# A minibinder against a Cellulophaga pyridoxamine 5'-phosphate oxidase family protein

The target was a pyridoxamine 5'-phosphate oxidase family protein from Cellulophaga.

Target sequence: MTEKIFDTIKNEFKISLNRKNHPYKLATLGTVGLDHMARLRTIVVRDISKDLTVTFYTDKRSKKVTHIQENNKVSLLFYDPEKSIQLKIEGIASLIKNPDILQEHWAKVSERSKKDYITSKAPGTEITGTETIEYINESHHFCMIAIEPKKIEYLKLNTDKHLRIRYSLSHQNWKGIFLVP

Starting minibinder: VKKYTKEELKKLSSFEFFAVARELIAAGAKLSPIFVEMVRARFGGGLNEPGDFEPPLTEDEWEEYEEEVLEALQ

Here is the predicted structure of the unmutated complex.
Amino acid sequence: MTEKIFDTIKNEFKISLNRKNHPYKLATLGTVGLDHMARLRTIVVRDISKDLTVTFYTDKRSKKVTHIQENNKVSLLFYDPEKSIQLKIEGIASLIKNPDILQEHWAKVSERSKKDYITSKAPGTEITGTETIEYINESHHFCMIAIEPKKIEYLKLNTDKHLRIRYSLSHQNWKGIFLVP
Amino acid sequence: VKKYTKEELKKLSSFEFFAVARELIAAGAKLSPIFVEMVRARFGGGLNEPGDFEPPLTEDEWEEYEEEVLEALQ
């Protein structure tokens, strides 16, 4: 039964990549701040691999990237209000360094958004020709983070019986155990 | 809410565009649930602080949300 539910989880993430308004398009990311305080924010999910590695785009200058570089242990929280499903992923975050992957994804980013990653100057700021050239040729702050899952907690609220399952990665296989809801 | 043309919307910064969407939500416009959540996240709604949510969007995403805003401005 836990294996069947895990296959459903994987399939739902796969579907989410191509479905407008899927609730798994957004997640809450937890990082450990430099002061050891938990920090939360929303991220947009850009890719989910078959092994459930989650990828998102961010700015290398952001606090979340600073946090991840100091302590790479992170959590993700997903919630589907229609199905009453909560998913928590605990994992290890890393910066994607592969230039082919970075370029592939950077090419999809709009020109409007690319400008935010090249400079901090506000829209409508007077620009010289030199500044315009710098914008076009720079992707300096664009950053991709991959989160490799180590534990997944599933909570589904039902009219009859709530289900809580923890999936742990052991020897390249996910094993699920039922928990008290 | 100021009426924007499609060309005017495309000239807005990411921040300015999300601010227009926020005004539309406050005026009762019905935008897609994920876009509403993005707007709330951009301005520190819920667990986010202002500036925490500045995702780089694809051209298709910008076009999609621009159409939602244009529709809501009518």

All structures and binding effects here were computed rather than measured.

## The binder's long loop and its flanks

The N48Q/E54D mutant was predicted to bind just as the starting design did. Both changes lay in the long loop between helices 3 and 4. Asn48 had hydrogen-bonded to the side chain and backbone of the target's Thr42; the longer Gln48 kept a bond to that residue and leaned against the target's Arg41. Asp54 lost the backbone hydrogen bond that Glu54 had made to the target's Tyr117 and sat near its similarly charged Asp116. Neither change was kept, so the starting design remained the running best, the parent for the next variant.

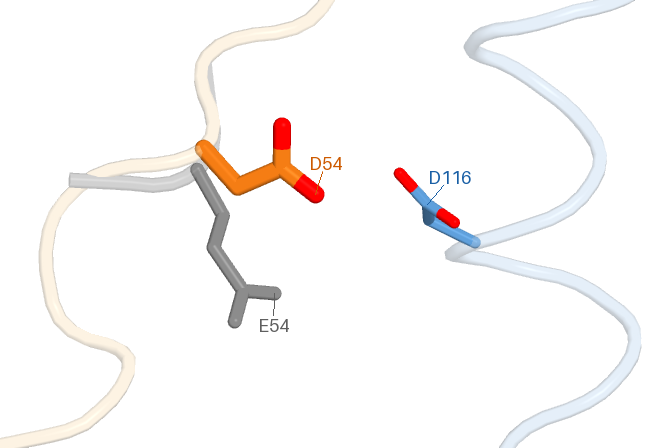
E54D beside the target's Asp116, with the old side chain gray, the new one orange and target residues blue. Each close-up shows one of several predicted models, with close polar atoms joined by dashes; only those that persist from model to model count as bonds in the text.

The predicted affinity conferred by F53I and E66Y trailed that of the running best, and both were dropped. In the loop, Phe53 had rested on the target's Thr42 and Val44, whereas Ile53 met its Asp59, a poor partner for a hydrocarbon. In helix 4, Tyr66 replaced a salt bridge to the target's Arg112 with a hydrogen bond and packing. Either loss could have contributed.

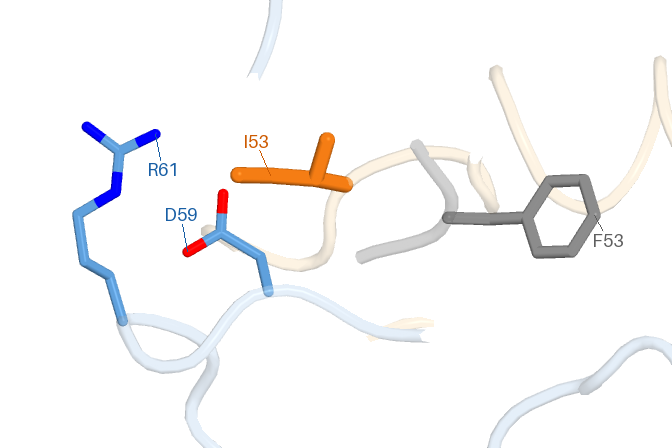
F53I near the target's Asp59 and Arg61, with the old binder laid onto the new pose.

Modelled engagement by the S13D/E61Q variant waned, and it was set aside. Position 13, in an earlier loop, only grazed the target's Arg112 with either side chain. In helix 4, Glu61 had formed a salt bridge with the target's Arg46, which neutral Gln61 reduced to a hydrogen bond. The lost charge pairing seemed the likelier cause.

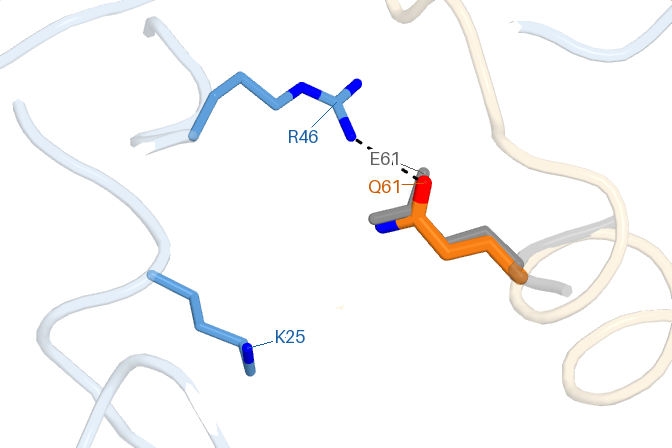
E61Q with the target's Lys25 and Arg46.

The S32N/L57F mutant was expected to bind less avidly than the running best and went no further. Ser32, in the loop before helix 3, had hydrogen-bonded to the target's Asn21, and the main chain of Leu57 had bonded to the target's Ser110 and Ser113. Neither replacement held a lasting contact, and the binder settled in a different position. Perhaps the bulkier phenylalanine kept the long loop from lying close enough for those bonds.

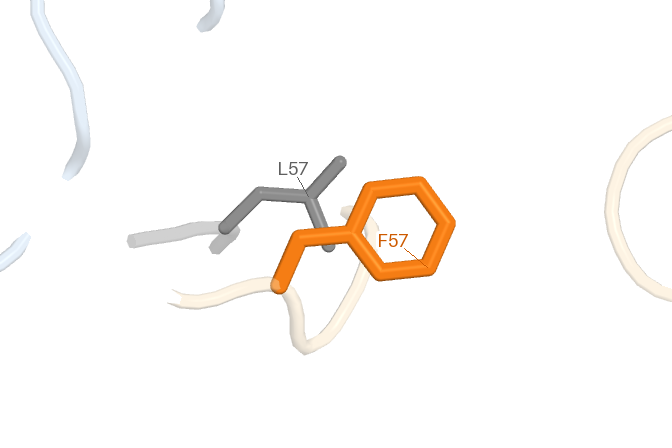
L57F, with the old binder laid onto the new pose and no target residue near enough to draw.

## Helix 3 and the stretch beyond it

The computed affinity conferred by I34S and M38Q fell short of the running best's, so neither was retained. Ile34 and Met38, both in helix 3, had covered the target's Leu26, with Ile34 also touching its Asn21. Ser34 hardly reached either, and Gln38 only brushed the target's Val44. Polar replacements probably left the leucine without good hydrophobic cover.

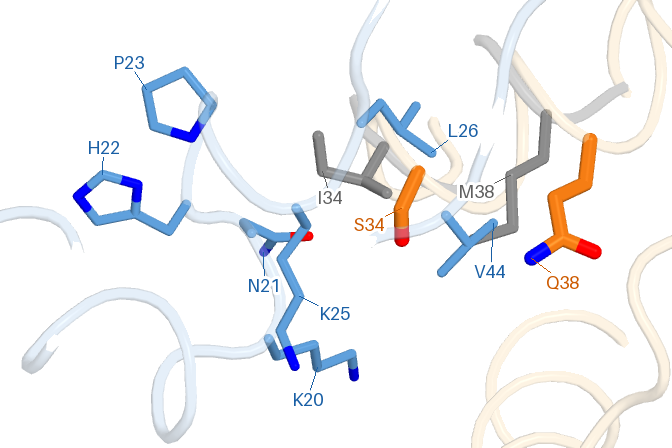
I34S and M38Q near the target's Asn21, Lys25, Leu26 and Val44.

Predicted engagement also weakened for the M38V/N48T variant, which was discarded. Val38 was hydrophobic but apparently too short to reach the target's Leu26. Thr48 gave up the hydrogen bonds to the target's Thr42 and merely skimmed that residue and Arg41. Both changes brought in β-branched side chains, and both lost their hold.

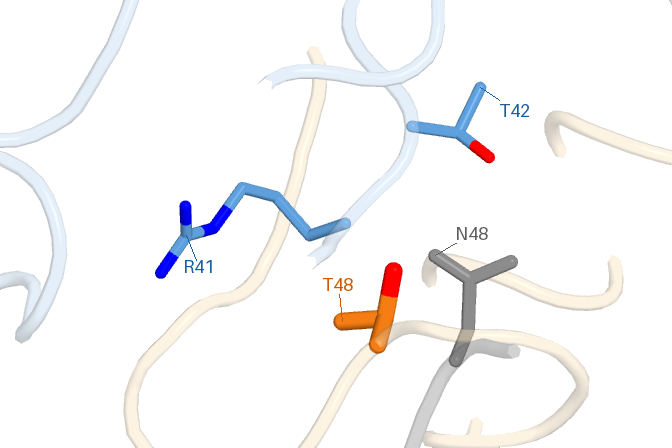
N48T with the target's Arg41 and Thr42.

The I34L/L47D mutant was predicted to bind less avidly than the running best and was not kept. Leu34 still covered the target's Leu26 but traded its Asn21 for Lys25. In the long loop, Leu47 had nestled against the target's Thr28 and Leu40, while charged Asp47 made only glancing contact with Arg39 and Leu40. The binder's neighboring Asn48 also lost its bond to the backbone of the target's Thr42, suggesting a locally loosened loop.

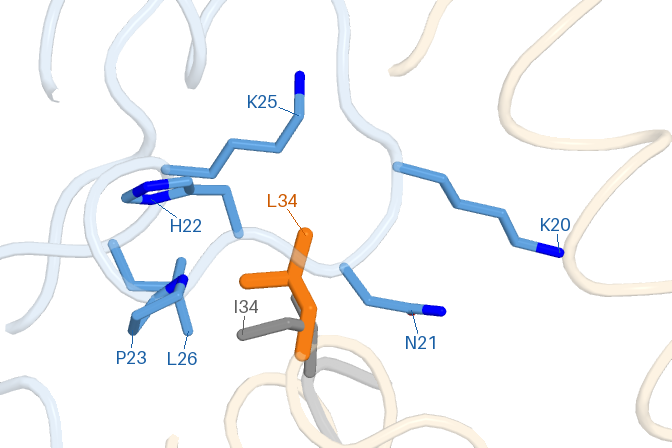
I34L near the target's Asn21, Lys25 and Leu26.

## Helices 1 and 3 and their adjoining loops

The expected affinity conferred by S13I and A41M lay far below that of the running best, and the pair was rejected. The binder could not be placed reliably, so the new contacts were unknown. Ser13 had been marginal to the interface, but Ala41 in helix 3 had sat directly against the target's Thr42. A methionine may simply not have fitted there.

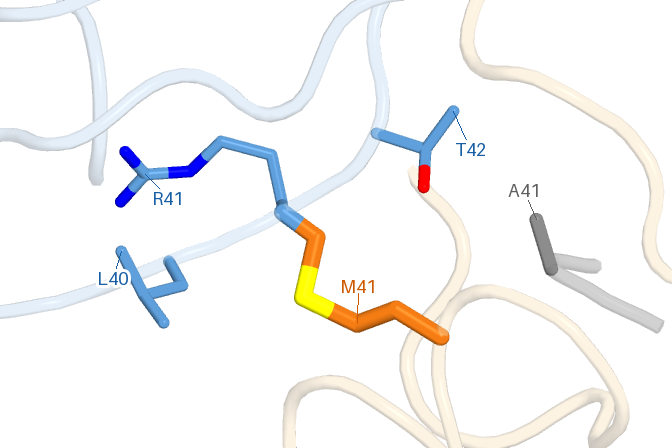
A41M with the target's Leu40, Arg41 and Thr42.

Modelled engagement by the K10E/S32G variant dropped sharply, and it too was abandoned. Again, no trustworthy arrangement emerged. Lys10 in helix 1 had bonded to the target's Arg112 through its backbone, which glutamate could in principle also do. Gly32 removed the hydroxyl available to the target's Asn21 and added flexibility. The old contacts alone did not explain so large a fall.

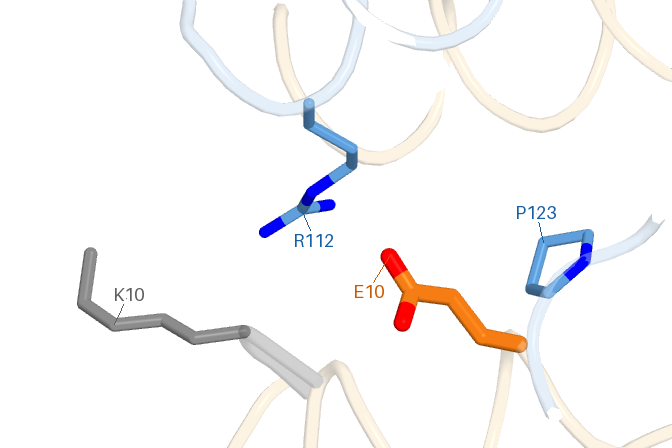
K10E near the target's Arg112 and Pro123, with the variant laid onto the earlier design's pose.

The M38N/L47D mutant was expected to bind less avidly than the running best, which stayed in place. Its binding mode was uncertain. Both changes put short polar groups where hydrophobic ones had met the target, Met38 at its Leu26 and Leu47 at its Thr28 and Leu40. Losing that nonpolar surface was a plausible cause.

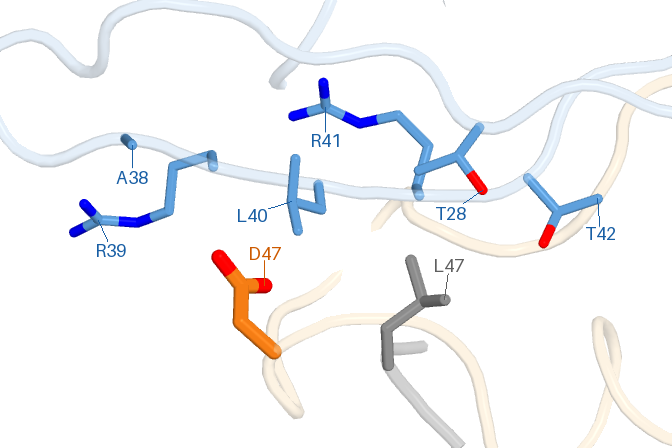
L47D near the target's Thr28, Arg39 and Leu40, with the variant laid onto the earlier design's pose.

## Helix 4 and the loop leading into it

The predicted affinity conferred by E64L and E66Q roughly equalled that of the running best, and neither was adopted. In helix 4, Leu64 lay against the target's Lys20 as Glu64 had, and Gln66 hydrogen-bonded to its Arg112 in place of the salt bridge. The charge at 66 thus looked dispensable, which cast more suspicion on F53I in the earlier F53I/E66Y variant.

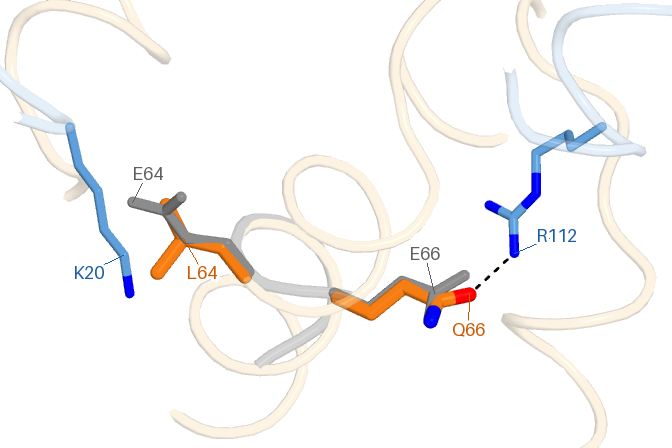
E64L and E66Q with the target's Lys20 and Arg112.

Computed engagement by the L47D/E54D variant persisted essentially unchanged, and the running best stood. This time Asp47 stayed against the target's Leu40. Asp54 again lost the bond to the target's Tyr117 and lay against its Asp116, despite their matching charges, while the binder's Asp52 gained a salt bridge to the target's Arg41. Since Asp47 was tolerated here, I34L and M38N may have driven the earlier losses.

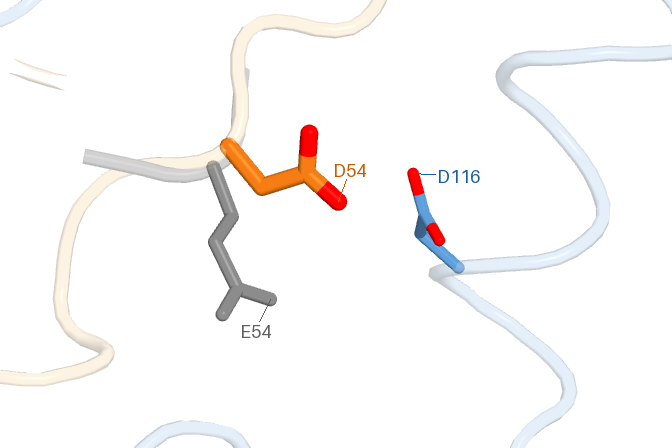
E54D against the target's Asp116.

The P56V/E64R mutant was predicted to bind about as well as the running best and was not taken forward. In the loop, Val56 preserved the proline's backbone bond to the target's Arg46 and its contacts with Tyr57, Val109 and Tyr117, losing only Phe142. Another small hydrophobic residue apparently sufficed for this pocket. Arg64 still touched the target's Lys20, with no evident net penalty for pairing positive charges.

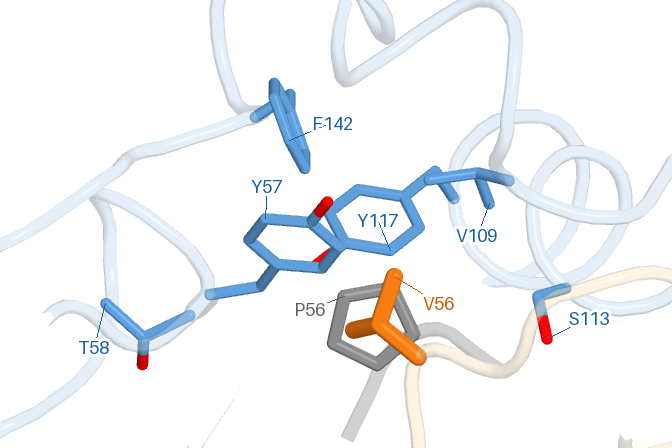
P56V among the target's Tyr57, Val109, Tyr117 and Phe142.

The modelled affinity conferred by E54F and E64D exceeded that of the running best, and this variant took its place. Phe54 lost the backbone bond to the target's Tyr117 and scarcely reached it. Asp64, though shorter than glutamate, added a salt bridge to its contact with the target's Lys20. Elsewhere, the binder's Glu49 and Asp52 paired with the target's Arg39 and Arg41, and its Gly51 bonded main chain to main chain with the target's Lys63. The gain may have come from Asp64, the resettled loop, or both.

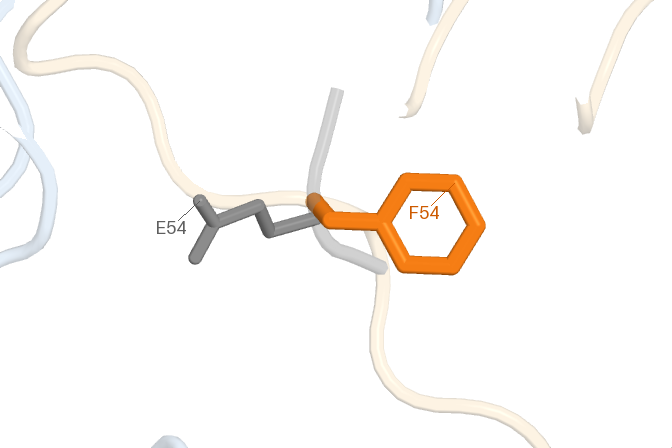
E54F, with no target residue close enough to be drawn.

## Around the target's Tyr57, Arg41 and Asp116

Predicted engagement by the F54D/P56W variant intensified, making it the running best. Trp56 kept the backbone bond to the target's Arg46 and the contacts with Tyr57, Val109 and Tyr117. It also extended to the target's Thr58, Trp106, His141 and Phe142, hydrogen-bonding to the Thr58 backbone. The large indole seemed well suited to this aromatic pocket. Asp54, replacing a nearly idle phenylalanine, formed a salt bridge with the target's Arg46 and rested on its Tyr57, so either change could have helped.

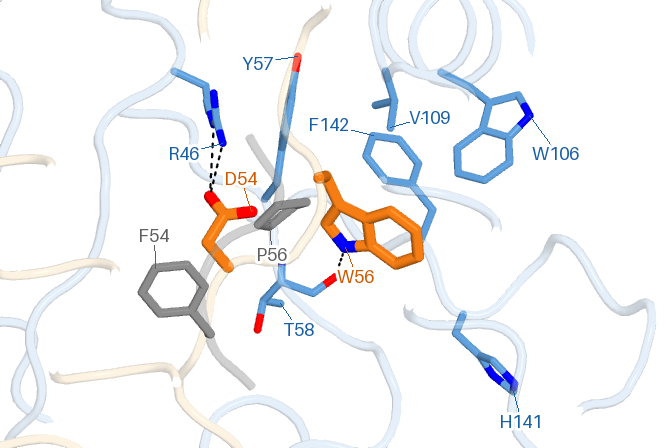
P56W and F54D with the target's Arg46, Tyr57, Thr58, Trp106, Val109, His141 and Phe142.

The R42M/N48Q mutant was expected to bind more avidly than the running best, and both changes were carried forward. In helix 3, Met42 gave up the arginine's salt bridge to the target's Asp116 and found no stable partner. Gln48 exchanged a bond to the backbone of the target's Thr42 for contact with its Arg41. These local losses did not explain the gain. Helix 3 may have seated better, since Ile34 and Met38 regained the target's Asn21 and Leu26, respectively.

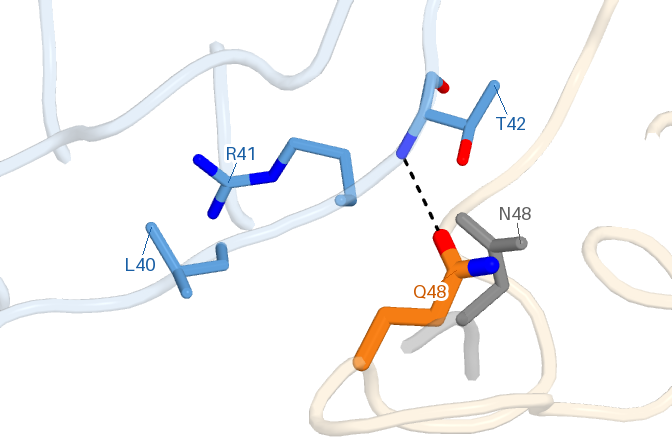
N48Q with the target's Leu40, Arg41 and Thr42.

The predicted affinity conferred by W56N and W62F was about level with that of the running best, so neither was kept. Asn56 left most of the pocket but retained the target's Tyr57 and the backbone bond to its Arg46, adding a side-chain bond to that arginine. In helix 4, Phe62 lost the tryptophan's hydrogen bonds to the target's Ser110 and Ser113, yet lay against Ser110 and Arg112. The new contacts may have compensated, and neither tryptophan appeared indispensable.

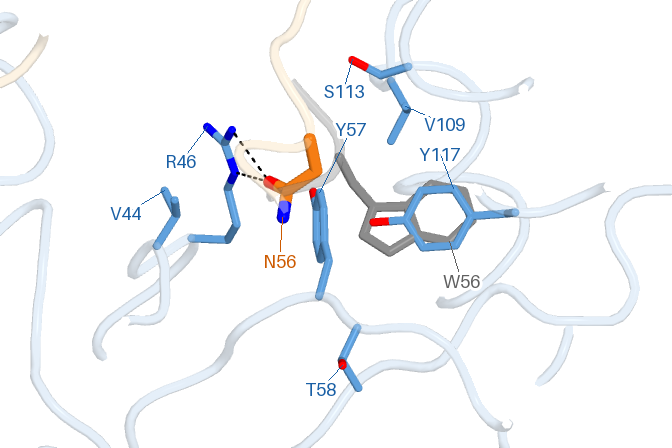
W56N near the target's Arg46, Tyr57, Val109 and Tyr117.

## The interface as a whole

The overall best design carried R42M, N48Q, E54D, P56W and E64D. It was predicted to bind far better than the start, with a confidently modelled interface.

Final minibinder: VKKYTKEELKKLSSFEFFAVARELIAAGAKLSPIFVEMVRAMFGGGLQEPGDFDPWLTEDEWEDYEEEVLEALQ

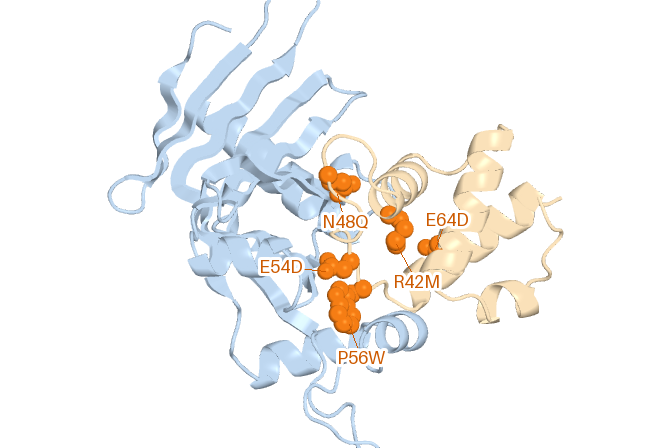
The whole final complex, with the target pale blue, the binder pale orange and side chains that differ from the start as orange spheres.

Because changes came in pairs, preferences at single positions remained inferences. The predictions favored a long loop lying close along the target, with Phe53 over the target's Thr42 and Val44, and the backbones of binder residues 56 and 57 bonded to its Arg46, Ser110 and Ser113. Tryptophan at 56 filled the pocket around the target's Tyr57 most fully, although smaller residues were tolerated. Helix 3 did best with hydrophobic Ile34 and Met38 over the target's Leu26, a small Ala41 against its Thr42, and Ser32 just before the helix.

The predictions also favored acidic side chains facing the target's basic ones: Asp52 by Arg41 and Lys64, Asp54 by Lys64, Glu61 by Arg46 and Lys25, and Asp64 by Lys20. Binder positions 47, 62, 64 and 66 accepted substitutions, and position 48 accommodated either amide. The changes to avoid, on these predictions, were shorter or polar residues at 34 and 38, added bulk at 41 or 57, replacement of Ser32 or Phe53, and loss of the charge at 61.